# Fitting a minibinder to the copper chaperone PCu(A)C

How can a small protein cover a surface that is part greasy, part charged and part bare backbone? The site on PCu(A)C, a copper chaperone from Alphaproteobacteria, poses this problem. Its methionines and alanines offer nonpolar contact, while its histidines, arginines, lysines and peptide groups can be costly to bury without polar partners.

Every structure and binding outcome here comes from computation rather than experiment.

Target sequence: MRTFAQRLFLSAAVLLLAGAAQAEISVTSPFSRASAPTAKAGAAFLTLNIDAGSDKLLGGSSPVADKVELHTHLMQDGIAKMRPVEGGIPVTAGTPTELKPGGLHIMLMGLKAPLKQGESFPLTLNFEKAGALTVNVPVQGPGAKAPMAEHDHGGHGEHSGHQH

Starting binder: MSEEEEEEIEEMKAFIYSIISEILENYPDMSKDDIKVIPYEKDGEIVYKILYKNENGKWDALPKEIEDDSRMEIAIIVQEALAEAFGEEEQ

Backbone model:
């Protein structure tokens, strides 16, 4: 009698402890546009996913710019405005968070050199819970609307790709 | 009074045209003569409308008008508007 109840209770406790697994953030489809040299500013785009729970993108940094800010486009009476995102960008499991042309984006302010098509740069993203995550951002054409479909990322990235 | 304001508007127009020119180097079917930047006042603010000559030879407006803002922000908005109108997702 006592042994069955204790076993069931211990099994329930183990399941509760297993439910504390660390959530992971993935960054997919990073890209940027070649910048106009006179602008001294650029934009980067990407998609954020989290496999469980929630987190928040607070900001970032890159060696290619003086400052990295989170911005959004607003349309008001046909006028495009760009505004800083206060308080960060939420990331919630089950819903990809898109930073895309015409919406939420990462602004690279005070570029040290123009972003040139075919190059890439590191971008560090600072999350409230996950901390810092660095991704490589390819620079596409100045009119790019979406990430270029290149060969897969399987050569490196998060997976060492032993064999698949 | 209005002389100083006119000079600031002309400087911003020149900046916007510089951004447009630098971006259009990558759109061989579009020339600078096919783009106009038109400043006007709306609700006490200066707004920049960008017109382009469409494939029928008629002037259309880009879907976005640009508020007078910081130069970095304006440059990104201009590039976004050009990409939206003329950018290609696939080669």
């Amino acid at each position: 009698m006592r042994t069955f109840a204790q076993r069931l209770f211990l099994s329930a406790a183990v399941l509760l402890l297993a439910g504390a697994a660390q959530a992971e953030i993935s960054v997919t489809s990073p890209f940027s546009r070649a910048s106009a040299p006179t602008a001294k500013a650029g934009a980067a785009f990407l998609t954020l996913n989290i496999d469980a729970g929630s987190d928040k993108l607070l900001g970032g940094s890159s060696p290619v710019a003086d400052k990295v800010e989170l911005h959004t486009h607003l349309m008001q009476d046909g006028i495009a405005k760009m505004r800083p995102v206060e308080g960060g960008i939420p990331v919630t499991a089950g819903t990809p968070t898109e930073l895309k042309p015409g919406g939420l984006h990462i602004m690279l302010m005070g570029l040290k050199a123009p972003l040139k098509q075919g190059e890439s740069f590191p971008l560090t993203l600072n999350f409230e819970k996950a901390g810092a995550l660095t991704v490589n951002v390819p620079v596409q054409g100045p009119g790019a609307k979406a990430p270029m479909a290149e060969h897969d990322h399987g050569g490196h990235g998060e997976h060492s790709g032993h064999q698949h | 009074m209005s002389e100083e304001e006119e000079e600031e508007i002309e400087e911003m127009k020149a900046f916007i045209y510089s951004i447009i020119s630098e971006i259009l180097e990558n759109y061989p079917d579009m020339s600078k003569d096919d783009i106009k930047v038109i400043p006007y006042e709306k609700d006490g603010e200066i707004v920049y409308k960008i017109l382009y000559k469409n494939e029928n030879g008629k002037w259309d407006a880009l879907p976005k008008e640009i508020e007078d803002d910081s130069r970095m922000e304006i440059a990104i908005i201009v590039q976004e508007a050009l990409a939206e109108a003329f950018g290609e997702e696939e080669q």

The 91-residue binder meets the target mainly through two helices and its fourth strand. Each variant is built on, and compared with, the best design so far, called the incumbent. All substitutions are in the binder.

## Glu67Asp and Glu80Asn

With Glu67Asp and Glu80Asn, the binder is predicted to bind far more loosely. In the starting design, Glu67 on strand 4 forms salt bridges with the target's Lys81 and Arg83. Glu80 on helix 2 pairs with target Arg33 and hydrogen-bonds to the backbone of target Gly102. Aspartate shortens one acid and asparagine neutralizes the other, but the variant has no reliable placement on the target, and either could be responsible.

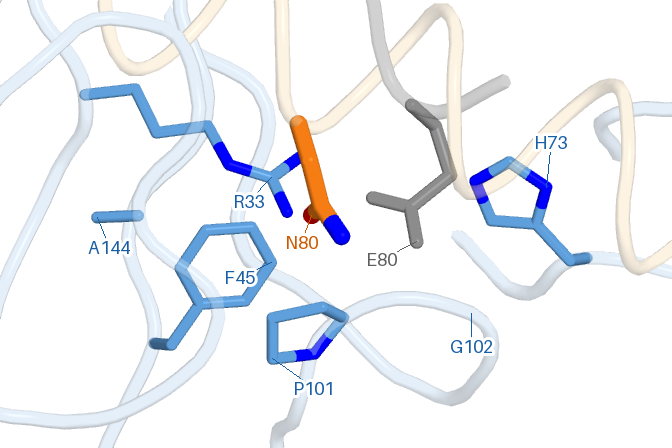
Glu80Asn overlaid on the earlier pose near target Arg33, His73 and Gly102, with the old side chain gray, the new one orange and target residues blue. These views use one predicted model apiece and draw its polar contacts as dashes; the discussion ignores those that don't recur across predictions.

## Glu65Asp and Met72Glu

Modeling suggests that, upon Glu65Asp and Met72Glu, the binder gains affinity. On helix 2, Glu72 keeps methionine's contacts with target Ala41 and Met109 and adds a hydrogen bond to the target's Gly110 backbone. On strand 4, Asp65 preserves the backbone pairing with target Gly78 and Ala80, and binder Glu67 now also pairs with that alanine's backbone. The added hydrogen bonds plausibly explain the gain, though neither substitution is isolated. Both are carried forward.

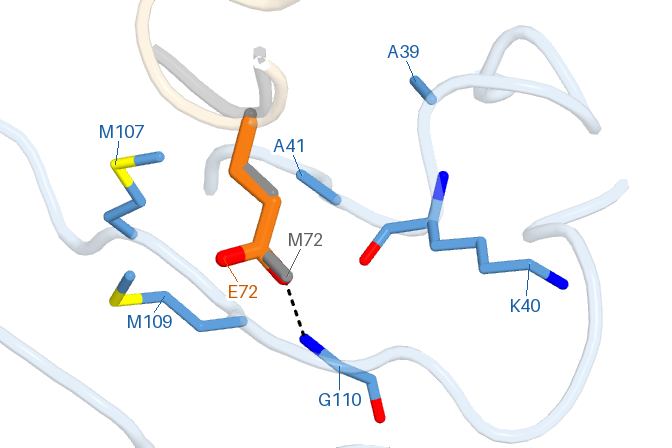
Met72Glu beside target Ala41, Met109 and Gly110.

## Lys64Glu and Glu80Arg

The Lys64Glu and Glu80Arg variant is expected to bind much less strongly than the incumbent. Lys64, in a binder loop, lies against target Met75 and Ala80. Both substitutions reverse a charge, and Arg80 would face target Arg33 with a like charge. Repulsion is a reasonable inference, but no dependable complex emerges to show it.

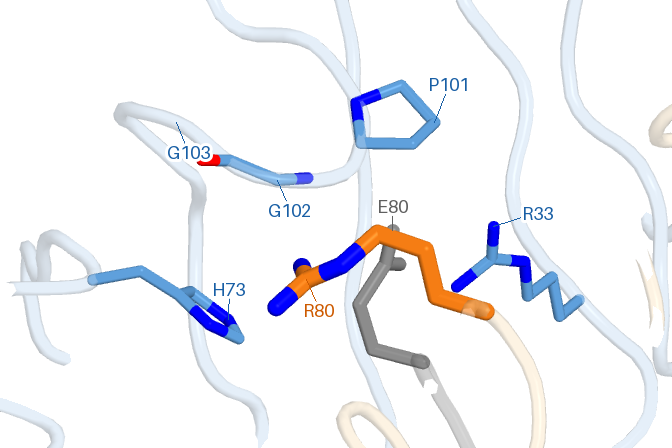
Glu80Arg overlaid on the earlier pose near target Arg33, His73 and Pro101.

## Glu22His and Ala83Gln

When Glu22His and Ala83Gln are modeled, the complex is destabilized. On helix 1, Glu22 hydrogen-bonds to both the side chain and backbone of target Thr38; histidine bonds to the target's Ser35 backbone instead. Binder Ile19 also loses touch with target Ala36 and Thr38. A new bond from binder Ser18 to Thr38, and the reach of Gln83 on helix 2 to target Lys145, apparently fail to compensate.

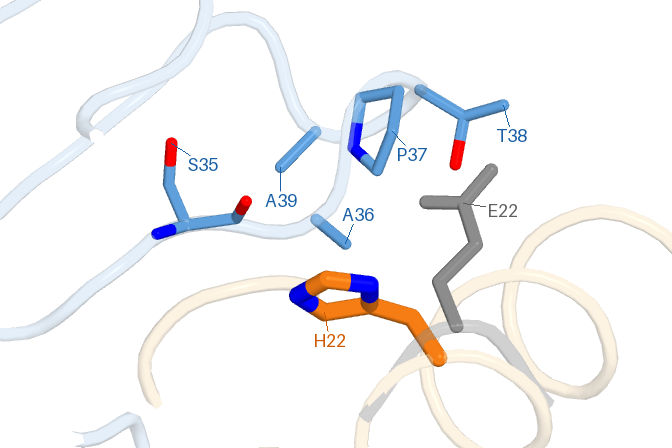
Glu22His beside target Ser35, Ala36, Pro37 and Thr38.

## Lys64Leu and Glu80Tyr

Lys64Leu and Glu80Tyr render the binder far less potent in the prediction. Tyr80 still lies against target His73, Pro101 and Gly102, but forms neither the Arg33 salt bridge nor the Gly102 hydrogen bond. Leu64 loses target Met75, and binder Lys42 and Val47 lose target Ile79. Aromatic bulk seems a poor replacement for charge, although both substitutions may contribute.

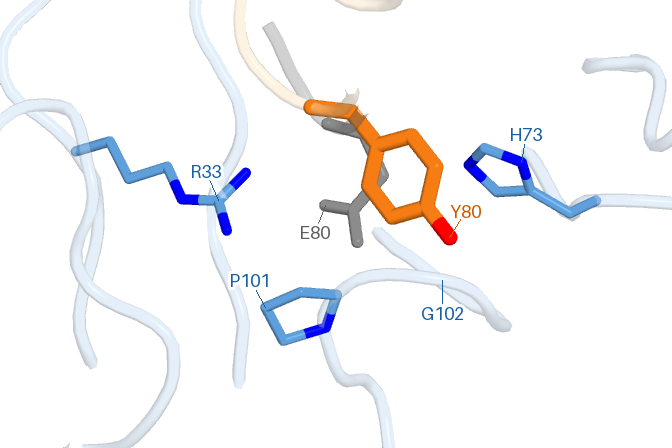
Glu80Tyr among target Arg33, His73, Pro101 and Gly102.

## Glu80Gly and Glu90Lys

With Glu80Gly and Glu90Lys, predicted binding is much looser, and the binder finds no convincing position. Glu90, in the binder's tail, only grazes target Pro147 and Met148. Glycine is therefore the likelier cause, since it removes the partner of target Arg33 and tends to weaken helices.

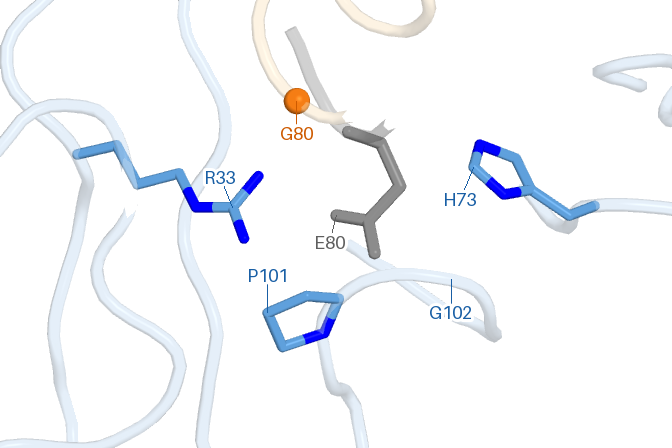
Glu80Gly near target Arg33, His73, Pro101 and Gly102.

## Ile77Leu and Glu80Asp

Modeling suggests that Ile77Leu and Glu80Asp raise affinity. In the incumbent, Ile77 on helix 2 touches only target Met82, whereas leucine, which branches farther from the backbone, also reaches target His73, Ala80 and Lys81. Asp80 gives up target Pro101 and Gly102 but keeps the Arg33 salt bridge and His73 contact. Broader nonpolar packing with the charge pair intact may explain the joint gain. Both substitutions enter the incumbent.

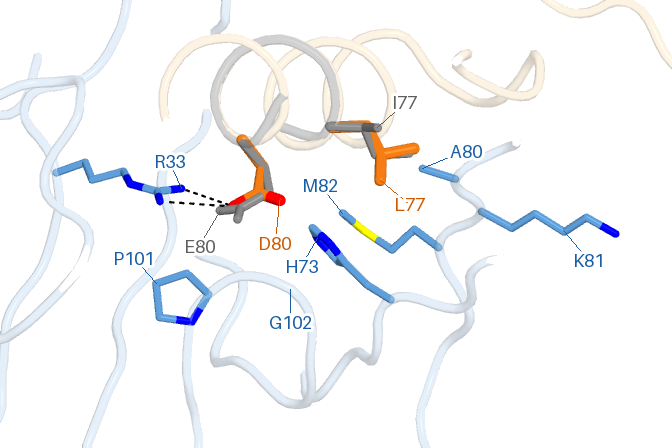
Ile77Leu and Glu80Asp with target Arg33, His73, Ala80, Lys81 and Met82.

## Glu5Leu and Ile76Val

The Glu5Leu and Ile76Val variant is expected to bind about as strongly as the incumbent. Position 5, on helix 1, has no lasting target contact in either form. On helix 2, valine is one carbon smaller than isoleucine yet still meets target Ala41, Gly42, Met82 and Met107, although binder Leu77 slips off target Ala80. Neither substitution is kept.

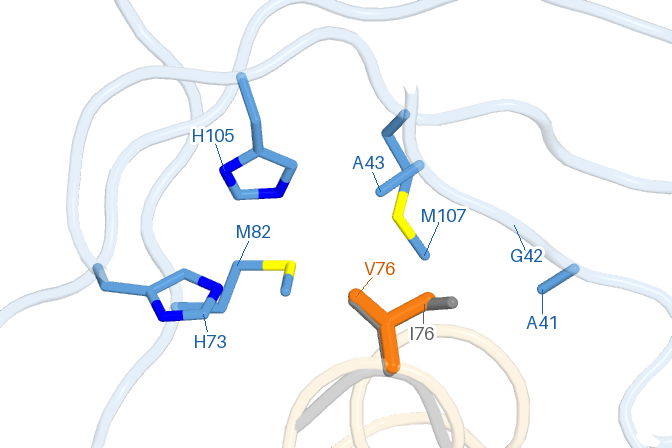
Ile76Val beside target Ala41, Gly42, Met82 and Met107.

## Asn26Met and Glu67Ala

When Asn26Met and Glu67Ala are modeled, the complex is essentially unaffected. Met26 on helix 1 touches target Pro142, as asparagine does. Ala67 loses the salt bridge to target Arg83 but retains the backbone bond to target Ala80 and contact with Lys81, which gains binder Glu45 as a partner. The acid at 67 thus appears dispensable, perhaps helped by that compensation. The incumbent stands.

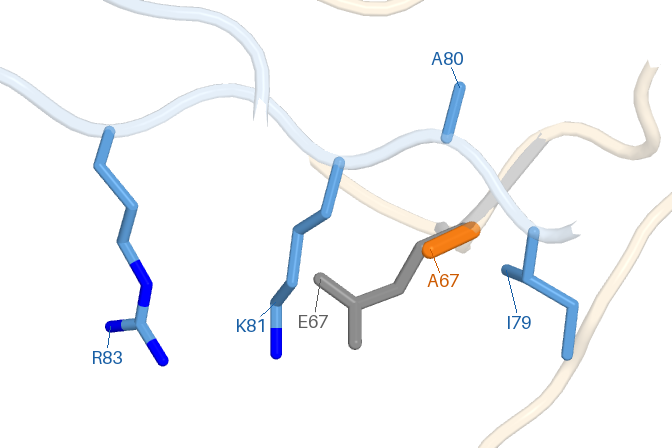
Glu67Ala beside target Ala80, Lys81 and Arg83.

## Glu67Asp and Glu72Arg

Glu67Asp and Glu72Arg sharply reduce predicted potency, leaving no trustworthy bound structure. Arginine cannot accept a hydrogen bond from the target's Gly110 backbone as Glu72 presumably does. Asp67 is also suspect, but a lost salt bridge is an insufficient explanation because alanine is tolerated there. Aspartate's poor fit to strands might matter instead.

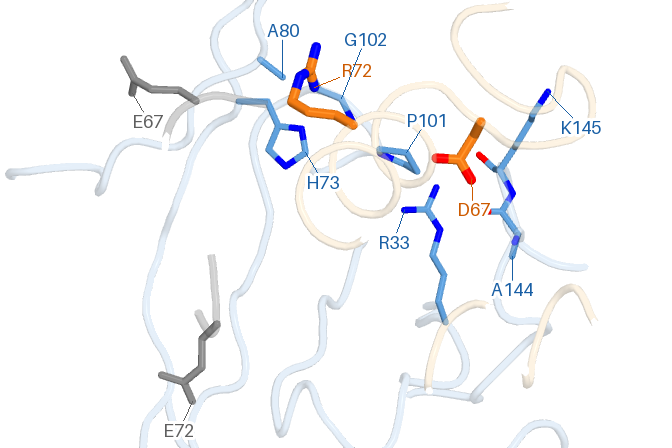
Glu72Arg and Glu67Asp overlaid on the earlier pose, with target Arg33, His73, Ala80 and Lys145 drawn.

## Glu67Phe and Leu77Arg

With Glu67Phe and Leu77Arg, the binder is predicted to bind more loosely. Phe67 touches target Ile79 and Lys81 but loses both the Arg83 salt bridge and the backbone bond to target Ala80, which alanine preserves. Arg77 keeps target His73 and Met82 while losing Ala80 and Lys81. Weaker strand pairing and a charge in a largely nonpolar spot could each contribute.

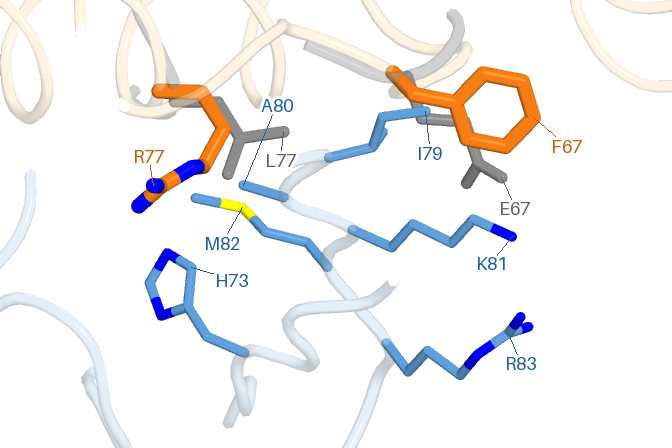
Leu77Arg and Glu67Phe along target His73, Ile79, Ala80, Lys81 and Met82.

## Asp80Val and Glu90Phe

Modeling suggests that, upon Asp80Val and Glu90Phe, the binder loses much of its affinity. Val80 keeps target His73 but cannot pair with Arg33, which also loses contact with binder Gln79. Phe90 brings the previously unengaged tail position against target Gly143. Since that substitution adds contact, the missing acid is the more plausible cause.

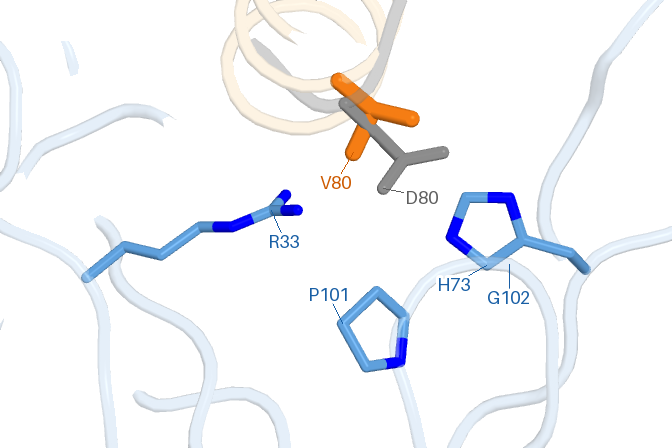
Asp80Val near target Arg33 and His73.

## Lys64Tyr and Ile76Val

The Lys64Tyr and Ile76Val variant is expected to bind about as well as the incumbent. Tyr64 keeps target Met75 and Ala80 and adds His73, while Val76 again preserves isoleucine's contacts. A longer set of neighbors need not mean a better interface, and neither substitution is retained.

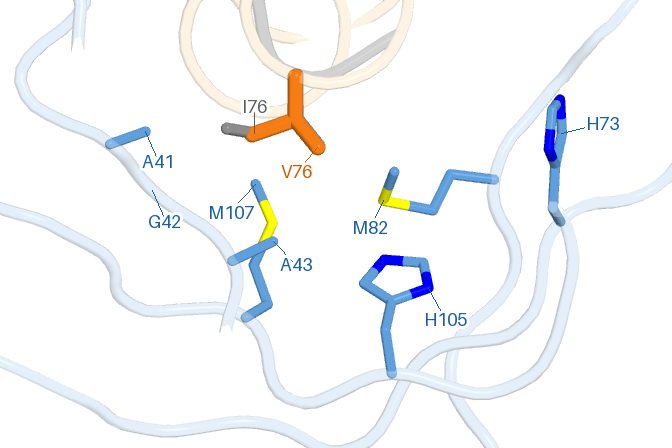
Ile76Val against target Ala41, Gly42, Met82 and Met107.

## Lys42Ile and Glu73Asp

When Lys42Ile and Glu73Asp are modeled, the stability of the complex is about unchanged. On strand 1, Ile42 keeps target Ile79 but drops the salt bridge to target Asp77. On helix 2, the shorter Asp73 keeps target Met82 but no longer reaches His71. The lost contacts appear to contribute little, and the incumbent remains.

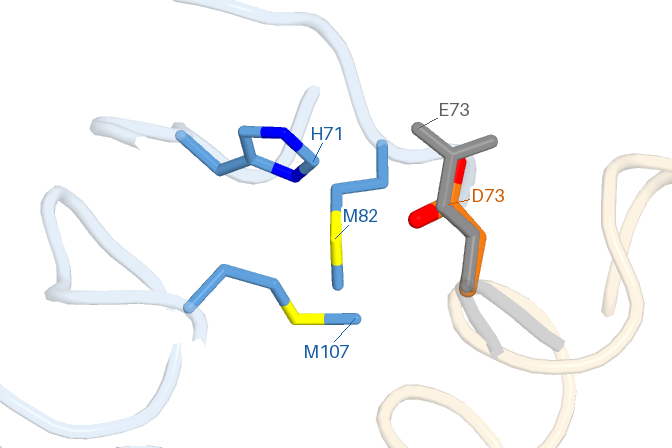
Glu73Asp near target His71, Met82 and Met107.

## Glu67Asp and Ile76Ala

Glu67Asp and Ile76Ala render the binder far less potent in the model, with no credible docked arrangement. Unlike valine, alanine may be too small to fill the space by target Met82 and Met107. However, every variant containing Asp67 fares this badly, so the effect of Ala76 is unresolved.

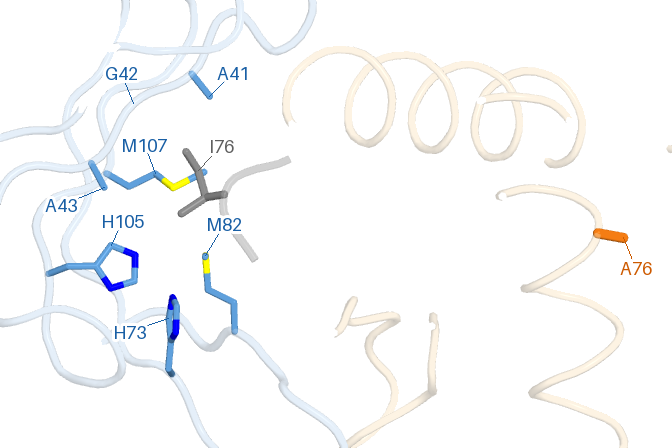
Ile76Ala overlaid on the earlier pose near target Ala41, Gly42, Met82 and Met107.

## What this target wants from a binder

The best design carries Glu65Asp, Met72Glu, Ile77Leu and Glu80Asp. It is predicted to bind far better than the starting design, with a confidently modeled interface.

Final binder: MSEEEEEEIEEMKAFIYSIISEILENYPDMSKDDIKVIPYEKDGEIVYKILYKNENGKWDALPKDIEDDSREEIAILVQDALAEAFGEEEQ

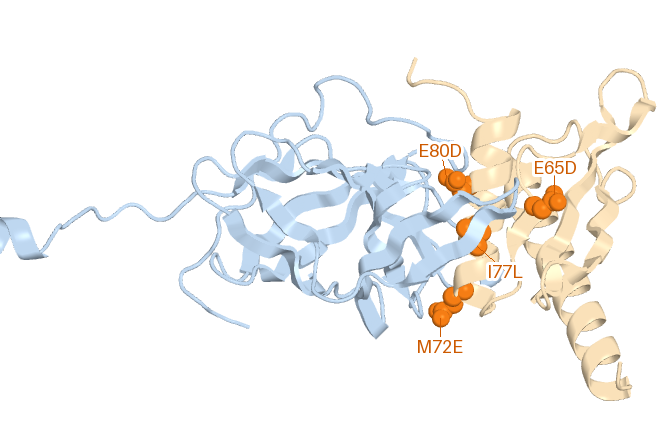
The final complex, with the target pale blue, the binder pale orange and side chains that differ from the start as orange spheres.

The predictions most consistently favor an acid at binder position 80, facing target Arg33. Aspartate and glutamate both serve, while every variant lacking them fares far worse, though always alongside another substitution. On the same helix, they favor isoleucine or valine at 76 and leucine at 77 against the target's Met82 patch, and glutamate at 72 to reach its Gly110 backbone.

Elsewhere, the models favor keeping binder Glu22 bonded to target Thr38, and the backbones of binder residues 65 and 67 paired with target Gly78 and Ala80. The salt bridges from binder positions 42 and 67 appear less important than that pairing.

The predictions argue against aspartate at 67 and against any neutral or basic residue tried at 80. More tentatively, they disfavor histidine at 22, phenylalanine at 67, arginine at 72 or 77, and alanine at 76.